# Mutating a minibinder against a bacterial tetraphosphatase

The starting design is a helical minibinder of 75 residues, and its target is a bacterial asymmetrical bis(5'-nucleosyl)-tetraphosphatase.

Target: MIDSTNTKDEAFGIVPIWQHDGTYEFLLIQHHAGHWGFPKGHADPGEDALQTACREFVEETGIADYVVLDNVAFSEQYVFTRDGQRFDKTVVYYPALVRSSVVSCQADEIQNYAWLEFEAAIARLTFEGAKRVLTEVHQYLLDCQPS

Starting design: MTPREQVLELVRKYPEETRAIKREASAIGSPEGRFISLTEELEKFFRERGIPQEDLIELFREPFNKKIFEEIEKQ

Predicted structure:
Amino acid sequence: MIDSTNTKDEAFGIVPIWQHDGTYEFLLIQHHAGHWGFPKGHADPGEDALQTACREFVEETGIADYVVLDNVAFSEQYVFTRDGQRFDKTVVYYPALVRSSVVSCQADEIQNYAWLEFEAAIARLTFEGAKRVLTEVHQYLLDCQPS
Amino acid sequence: MTPREQVLELVRKYPEETRAIKREASAIGSPEGRFISLTEELEKFFRERGIPQEDLIELFREPFNKKIFEEIEKQ
């Protein structure tokens, strides 16, 4: 349960999407501690949410040619403890369509990556919060398909 | 003694403390929150006992981080 007296912690990330051959693939990264999720991080001084998400995305994946779908955002929340203090963590994600699937990761930040179609991506994600985010992104993409 | 051997020895030396950290993290309502809390509090515990921050970053990289968690369970 999120407690309004806990310290707030916010991170911002990208759900990377590669559309090819009539399908969508999603980029998942394996964080150095072993869990699979999406690229994200904390704001540098003076950054807004989207600036942060984009900077972290480029830094972690090397992907620089993309278009953010910035009229929508998806989030997950959880509580964690650091230095004996409770934090209410929110991660806000923006979907982005990449023009190239080529990844150039810094090994210090991530262990591995994978481009996966929706069902496989859901199975690979470690935690339910990220699975919910991807489900919502996928539904958004399906709803936005021209007919 | 390597940093890996040092942290495993600290777990063996302080089984009540490291088990308490795990127990308190387990009270967090989400699995992600539990995982992050466990990692953060163990890093603090080791840092306070002389393990340099640069070593902690590498020690909590998979797969070795699982060895730390397993050692706590053994105690």
């Amino acid at each position: 349960m999120i407690d309004s007296t806990n310290t707030k912690d916010e991170a911002f990330g990208i759900v990377p999407i590669w559309q090819h051959d009539g399908t969508y693939e999603f980029l998942l990264i394996q964080h150095h501690a072993g869990h699979w999720g999406f690229p994200k991080g904390h704001a540098d001084p003076g950054e807004d949410a989207l600036q942060t998400a984009c900077r972290e995305f480029v830094e972690e994946t090397g992907i620089a040619d993309y278009v953010v779908l910035d009229n929508v955002a998806f989030s997950e929340q959880y509580v964690f403890t650091r230095d004996g203090q409770r934090f209410d963590k929110t991660v806000v994600y923006y979907p982005a369509l990449v023009r190239s699937s080529v990844v150039s990761c810094q090994a210090d930040e991530i262990q591995n990556y994978a481009w996966l179609e929706f069902e496989a991506a859901i199975a690979r994600l470690t935690f339910e919060g990220a699975k919910r985010v991807l489900t919502e992104v996928h539904q958004y993409l399906l709803d936005c398909q021209p007919s | 003694m390597t940093p890996r051997e040092q942290v495993l020895e600290l777990v063996r030396k302080y089984p009540e403390e490291t088990r308490a950290i795990k127990r308190e993290a387990s009270a967090i309502g989400s699995p992600e929150g539990r995982f992050i809390s466990l990692t953060e509090e163990l890093e603090k515990f080791f840092r306070e006992r002389g393990i340099p921050q640069e070593d902690l970053i590498e020690l909590f990289r998979e797969p070795f981080n699982k060895k730390i968690f397993e050692e706590i369970e053994k105690q």

Every structure and binding effect here is computed, not measured.

The binder's helix 3 lies along the target's Y78 to G84, a strand and the loop after it, and also reaches target F127. A second patch, the binder's R61, E62 and N65, meets the target around H32 and A33. Each mutant is compared with the baseline, the best design so far.

## E41K

Q: Would E41K make the binder better?

A: Probably not; it is predicted to be far worse. The binder's E41, in helix 3, rests against target T81, R82 and D83 and hydrogen-bonds to the backbone of R82, D83 and G84. With lysine, no reliable pose emerges. A carboxylate can accept hydrogen bonds from backbone NH groups and lysine cannot, which may explain the loss.

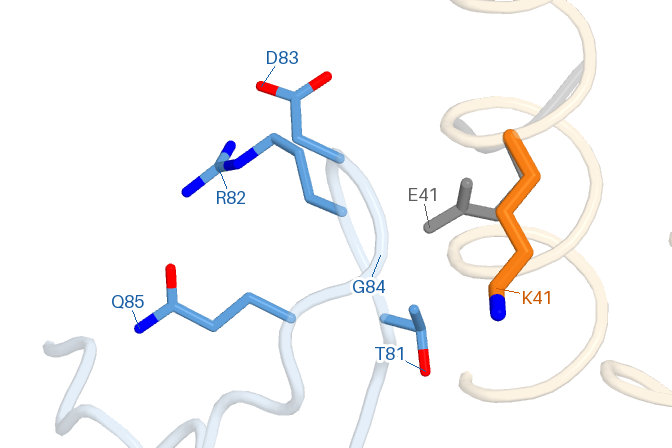
E41K (old side chain gray, new orange) laid onto the baseline pose, beside target T81 to Q85 (blue). In every panel, a dashed line is a polar contact in that particular model; the text goes by what most predictions agree on, which may be fewer bonds.

## E32S and R61Q

Q: How do E32S and R61Q affect affinity?

A: Predicted affinity falls steeply, and the binder's placement becomes uncertain. Its E32, in helix 3, lies against target Y78 and F127, though close to the like-charged E76. Its loop residue R61 touches target H32 and hydrogen-bonds to the backbone of A107 and D108. Both replacements are shorter and uncharged, and either could be responsible.

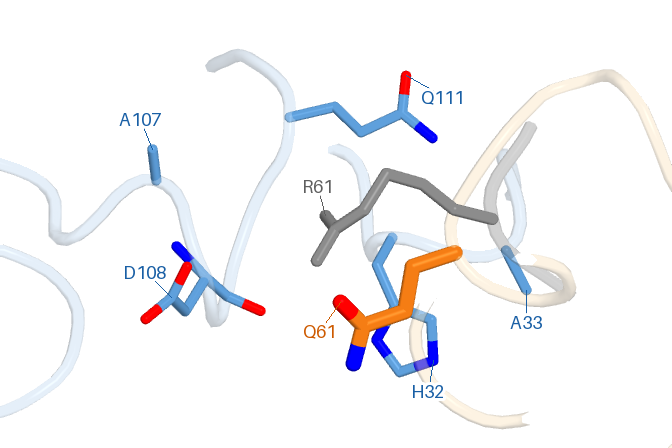
R61Q laid onto the baseline pose, near target H32, A107 and D108.

## E62L

Q: In which direction does E62L push binding?

A: Sharply downward, in the prediction. The binder's loop residue E62 hydrogen-bonds to target Q30 and Q111, pairs backbone to backbone with H32 and leans on G34. The mutant has no dependable pose. Leucine keeps the backbone groups but has no polar tip, so this spot seems to need the glutamate side chain.

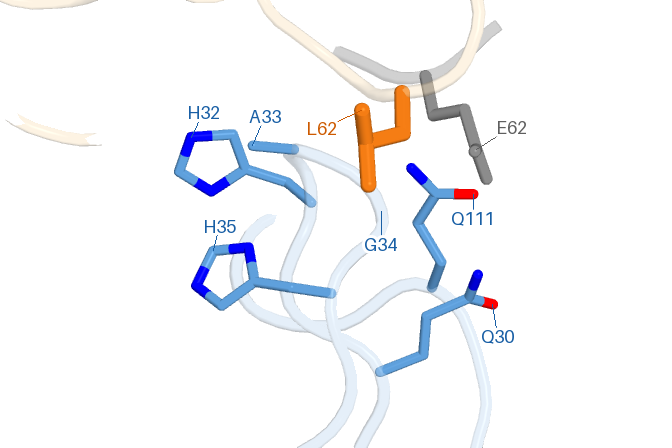
E62L laid onto the baseline pose, near target Q30, H32, G34 and Q111.

## F35Q and E40Q

Q: Does the mutant with F35Q and E40Q hold the target more tightly?

A: Seemingly not; its modelled grip loosens greatly, leaving no trustworthy pose. In the binder's helix 3, F35 nestles against target A33, H35 and F127, while E40 touches target R82. Trading an aromatic ring for a polar amide plausibly costs packing, but the charge lost beside R82 could matter too.

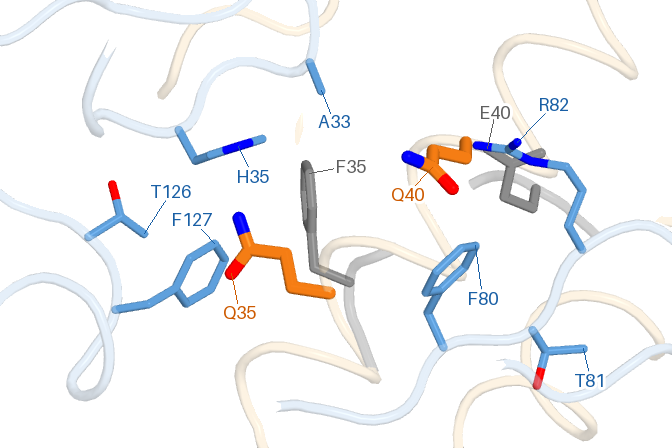
F35Q and E40Q with target A33, H35, R82 and F127.

## P31V and E40S

Q: Might the mutant with P31V and E40S bind more poorly?

A: Yes, much poorer binding is expected, with no clear docking position. The binder's P31, in the loop before helix 3, contacts target F127, and valine puts a branched side chain there. Serine at 40 gives up both reach and charge beside target R82. The two effects cannot be separated.

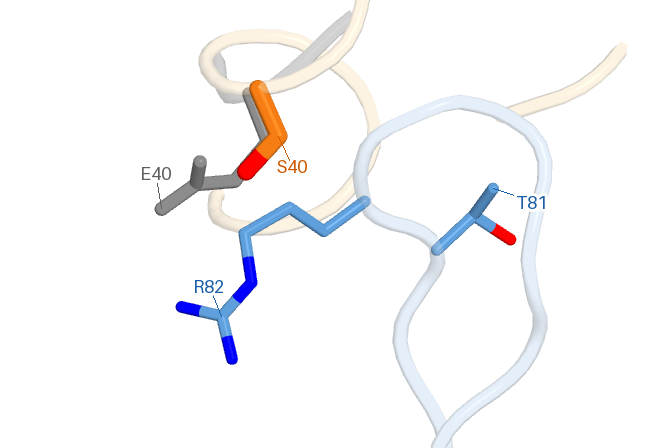
E40S laid onto the baseline pose, beside target T81 and R82.

## Q6R and K44A

Q: Would Q6R and K44A make the binder better?

A: Probably, yes; predicted binding improves, and this mutant becomes the baseline. Binder position 6, in helix 1, has no lasting target contact as glutamine or arginine. K44, in helix 3, lies against target D83, which alanine only grazes, and the binder's E41 gains a hydrogen bond to target T81. Removing a lysine beside an aspartate might look costly, but the pair forms no salt bridge, and a smaller residue may let E41 settle. Neither mutation can be credited alone.

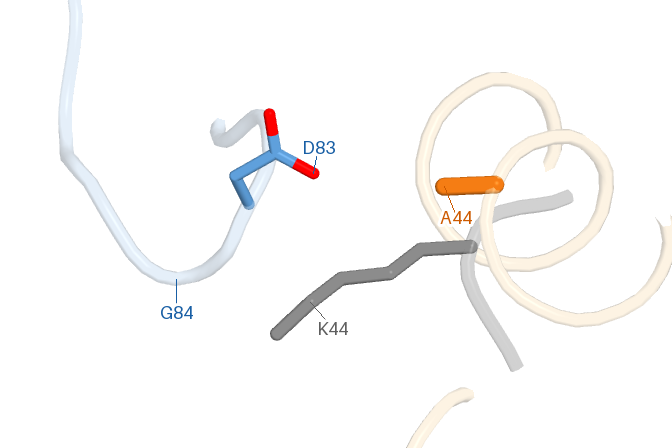
K44A beside target D83 and G84.

## S37G

Q: What effect does S37G have on affinity?

A: Computed affinity drops greatly, and the pose becomes unreliable. The binder's S37, in helix 3, sits against target T81 and hydrogen-bonds to both its backbone and its side chain. Glycine removes the hydroxyl and tends to loosen helices, and either effect could unseat the binder.

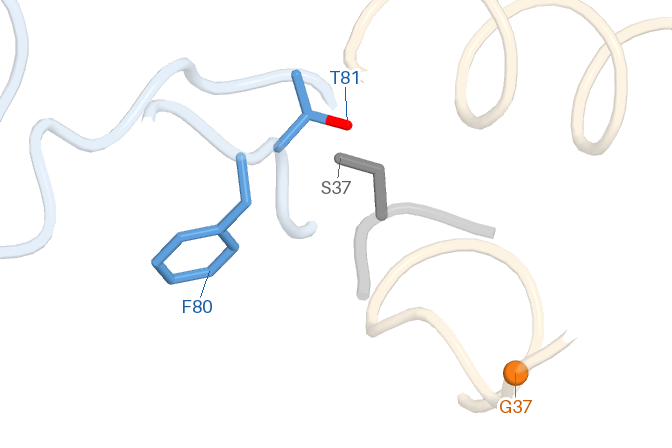
S37G laid onto the baseline pose, beside target F80 and T81.

## E40D and E62Q

Q: Which way do E40D and E62Q push binding?

A: Far downward, by prediction, with no convincing pose. In this baseline the binder's E40 forms a salt bridge with target R82, and its E62 hydrogen-bonds to target Q30 and the H32 backbone. Aspartate keeps the charge but shortens the reach, while glutamine keeps the reach but drops the charge. At least one of these conservative mutations appears poorly tolerated.

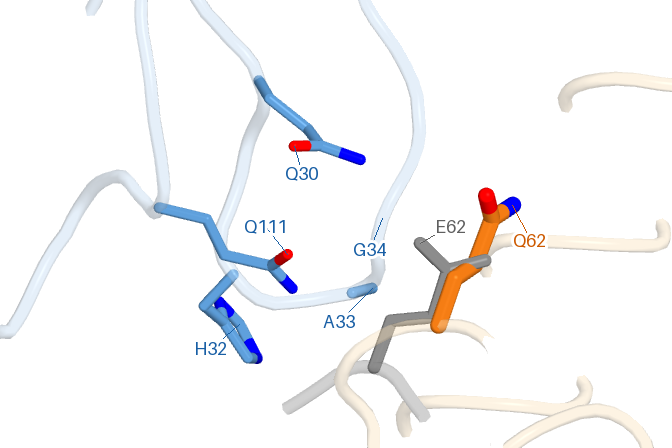
E62Q with target Q30, H32, G34 and Q111.

## E41Y and A44R

Q: Does the mutant with E41Y and A44R grip more tightly?

A: Seemingly not; its predicted hold is far weaker, and its position is unresolved. The binder's E41 hydrogen-bonds to target T81 and the backbone of R82 to G84, despite the nearby negative charge of D83. Tyrosine is a bulky, neutral substitute, and arginine restores a long side chain where A44 just brushes D83. Losing the carboxylate would fit the E41K result, though A44R may contribute.

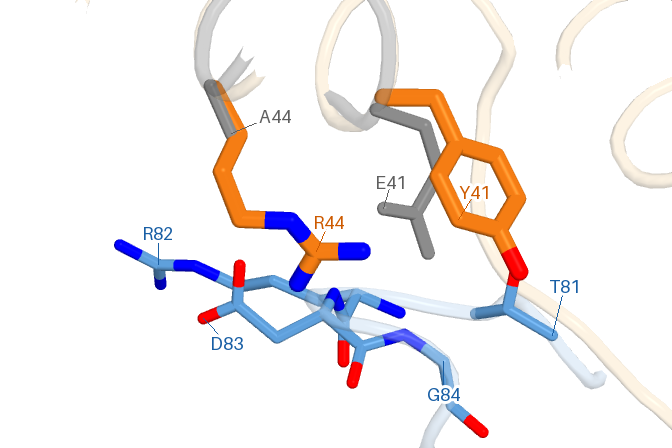
E41Y and A44R laid onto the baseline pose, beside target T81 to G84.

## P31L and I57Y

Q: Might P31L with I57Y weaken binding?

A: Yes, much weaker binding is expected, and no pose is well supported. The binder's P31 meets target F127, while I57, in helix 4, only skims target H32 and D108. Both mutations add bulk at the interface, so crowding at either site is a possible cause.

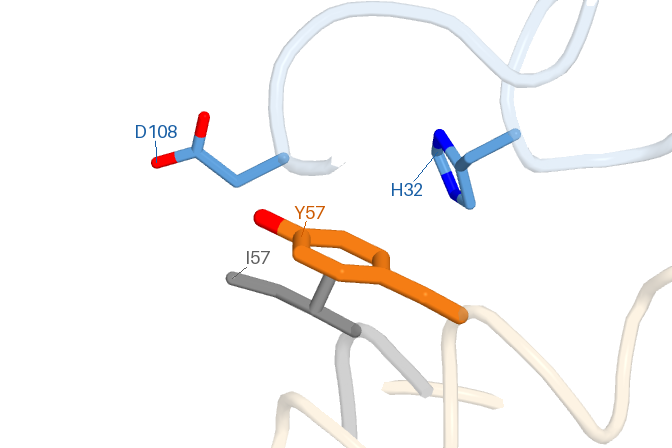
I57Y near target H32 and D108.

## I36A

Q: Would I36A make the binder better?

A: Probably not; the prediction is far worse. The binder's I36, in helix 3, spans target Y78 and F80, whereas alanine reaches only F80. Binder E40 and I57 pick up contacts with target F80 and H32, respectively. However, binder E41 loses its hydrogen bond to target T81 and its contact with D83, and binder E62 loses its backbone pairing with target H32. Isoleucine's hydrophobic bulk seems to set the helix at a position that suits both patches.

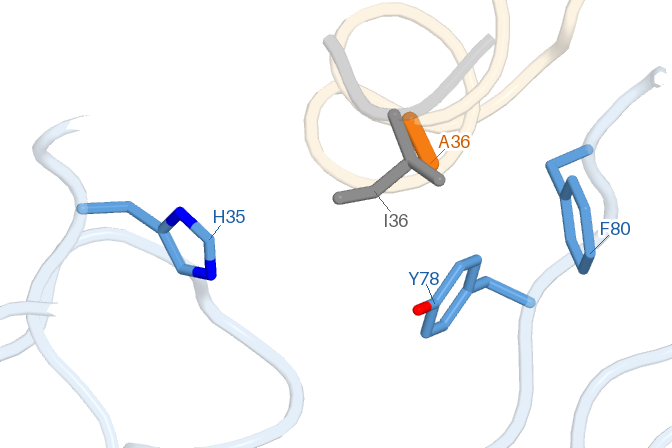
I36A with target H35, Y78 and F80.

## E32T and F60G

Q: How does affinity respond to E32T and F60G?

A: It is predicted to fall a long way, with no credible pose. Threonine at binder position 32 removes the like charge near target E76 but has less reach toward Y78 and F127. The binder's F60, in helix 4, makes only glancing contact with target H32 and A33, yet glycine there might destabilize the binder's own fold. Either mutation could account for the result.

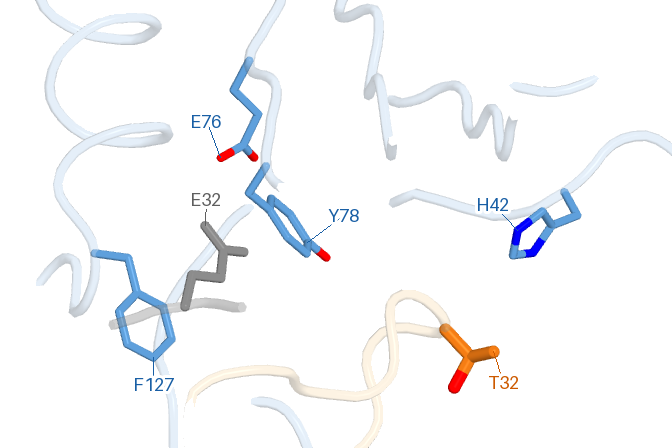
E32T laid onto the baseline pose, near target E76, Y78 and F127.

## P31G

Q: In which direction does P31G push binding?

A: Upward, in the prediction, and this mutant becomes the baseline. Glycine keeps little of proline's contact with target F127. In exchange, binder E32 gains a salt bridge with target K40, binder I28 reaches target T81, and binder E62 gains a hydrogen bond to target Q111. The binder's S37 and E41 stop packing against target T81 and D83, respectively, and its R61 loses the hydrogen bond to the target's A107 backbone. A smaller, more flexible residue may let the start of helix 3 adjust, a freedom that valine and leucine would offer less of.

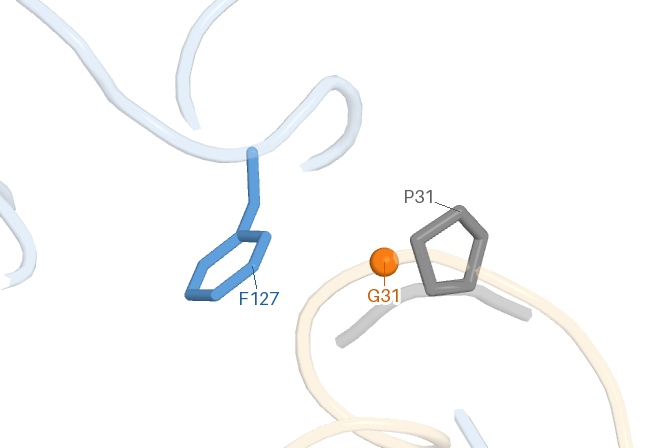
P31G beside target F127.

## P52S

Q: Does the P52S mutant hold on more tightly?

A: Seemingly not; its computed grip is far looser, and its placement is in doubt. The binder's P52 sits in a loop with no persistent target contact, so the interface offers no explanation. Proline may stiffen the turn leading into helix 4.

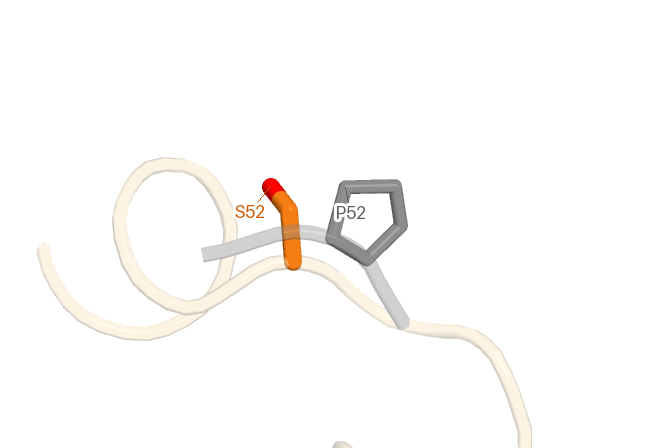
P52S laid onto the baseline pose, with no target residue close enough to draw.

## E70R

Q: Might the E70R mutant bind more poorly?

A: Yes, far poorer binding is expected. Binder position 70, in helix 5, stays clear of the target with either residue. Even so, the pose shifts, and the hydrogen bonds from binder S37 to the target's T81 side chain and from binder E62 to target Q111 disappear. The charge reversal presumably acts indirectly.

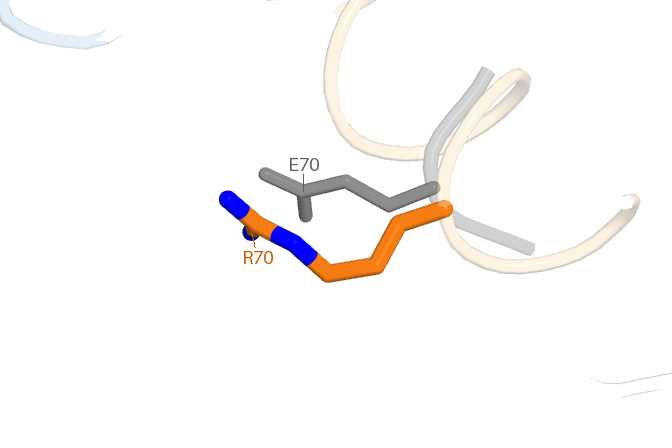
E70R, with the baseline binder laid onto the mutant's pose and no target residue close enough to draw.

## K67F

Q: Would K67F make the binder better?

A: Probably not; it looks far worse in the prediction, which finds no secure pose. The binder's K67, in helix 5, has no regular target partner, so the contacts do not explain this. An aromatic ring replacing a charged side chain might disturb how the helices fit together.

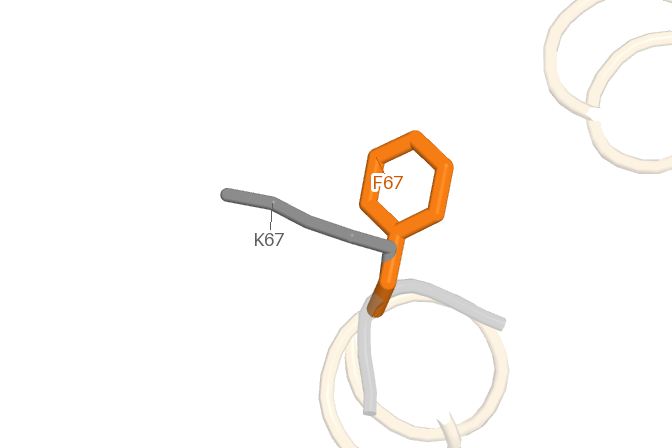
K67F laid onto the baseline pose, with no target residue close enough to draw.

## P3I and E70R

Q: What do P3I and E70R do to affinity?

A: Predicted affinity decreases greatly, and the pose is left uncertain. Neither the binder's P3, in helix 1, nor its E70 keeps in contact with the target. E70R alone already carries a large predicted cost. P3I fails to rescue it, and its own effect remains unknown.

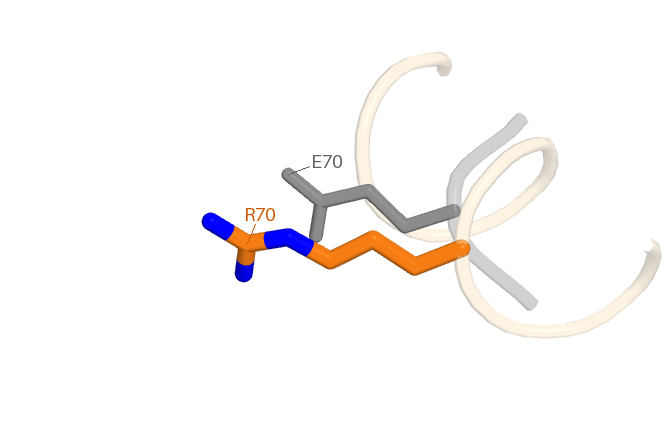
E70R laid onto the baseline pose, with no target residue close enough to draw.

## K22Y

Q: Which way does K22Y move binding?

A: Steeply downward, as modelled. Binder position 22, in helix 2, makes no sustained target contact as lysine or tyrosine, yet the pose moves. Binder I28 leaves target T81, binder I36 leaves target Y78, and binder S37 loses its hydrogen bond to the T81 side chain. The ring may alter the binder's internal packing, and with it the face presented to the strand.

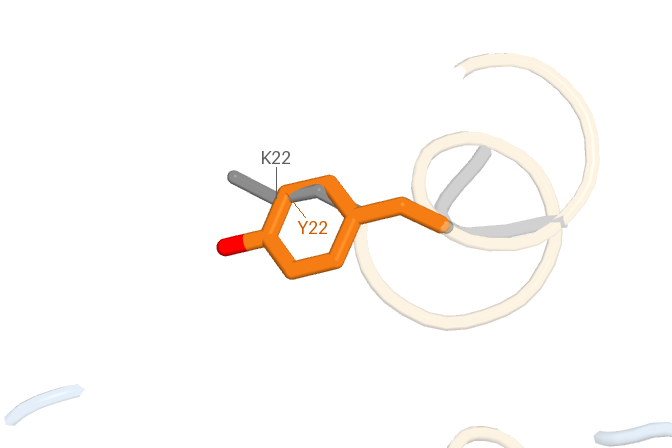
K22Y, with the baseline binder laid onto the mutant's pose and no target residue close enough to draw.

## The best design

The best design carries Q6R, P31G and K44A. It is predicted to bind far better than the starting design, and its interface is modelled with confidence.

Final design: MTPRERVLELVRKYPEETRAIKREASAIGSGEGRFISLTEELEAFFRERGIPQEDLIELFREPFNKKIFEEIEKQ

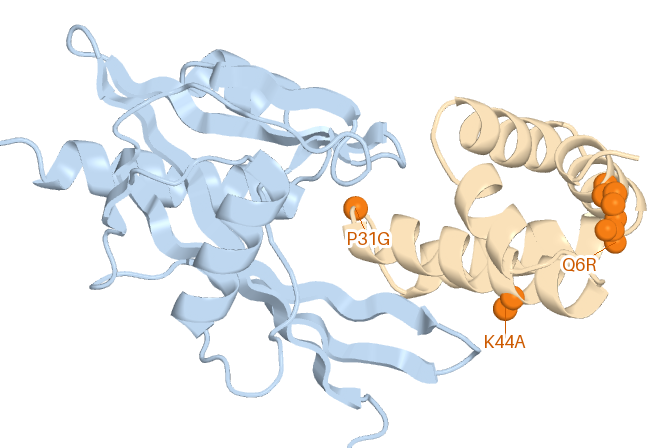
The final complex, with the target pale blue, the binder pale orange and the side chains that differ from the start as orange spheres.

## What this target wants

The predictions favor a helix 3 that combines hydrophobic packing with well-placed polar groups. Binder I36 covers target Y78 and F80, F35 meets target A33, H35 and F127, and I28, from helix 2, touches target V79 and T81. The strand and its loop appear to want a small hydroxyl at binder position 37 for T81, and a glutamate at 41 for T81 and the backbone of D83 and G84.

Charged side chains flank this core. Binder E32 pairs with target K40 and hydrogen-bonds to Y78, binder E40 lies against target R82, and binder R47 pairs with target D83. In the second patch, the predictions favor glutamate at binder position 62, bonded to target Q111 and the H32 backbone, while binder R61 rests on H32 and N65 bonds to the target's A33 backbone. The evidence is most direct for binder positions 36, 37, 41 and 62, since the others named here are mutated only in pairs or not at all.

Smaller residues are favored at binder position 31, where glycine helps alone, and possibly at 44, where alanine is tested only alongside Q6R. The predictions argue against shrinking I36, removing the S37 hydroxyl or replacing the carboxylates of E41 and E62. They also caution against treating positions away from the interface as free, since K22Y, P52S, K67F and E70R each bring a large predicted loss of binding.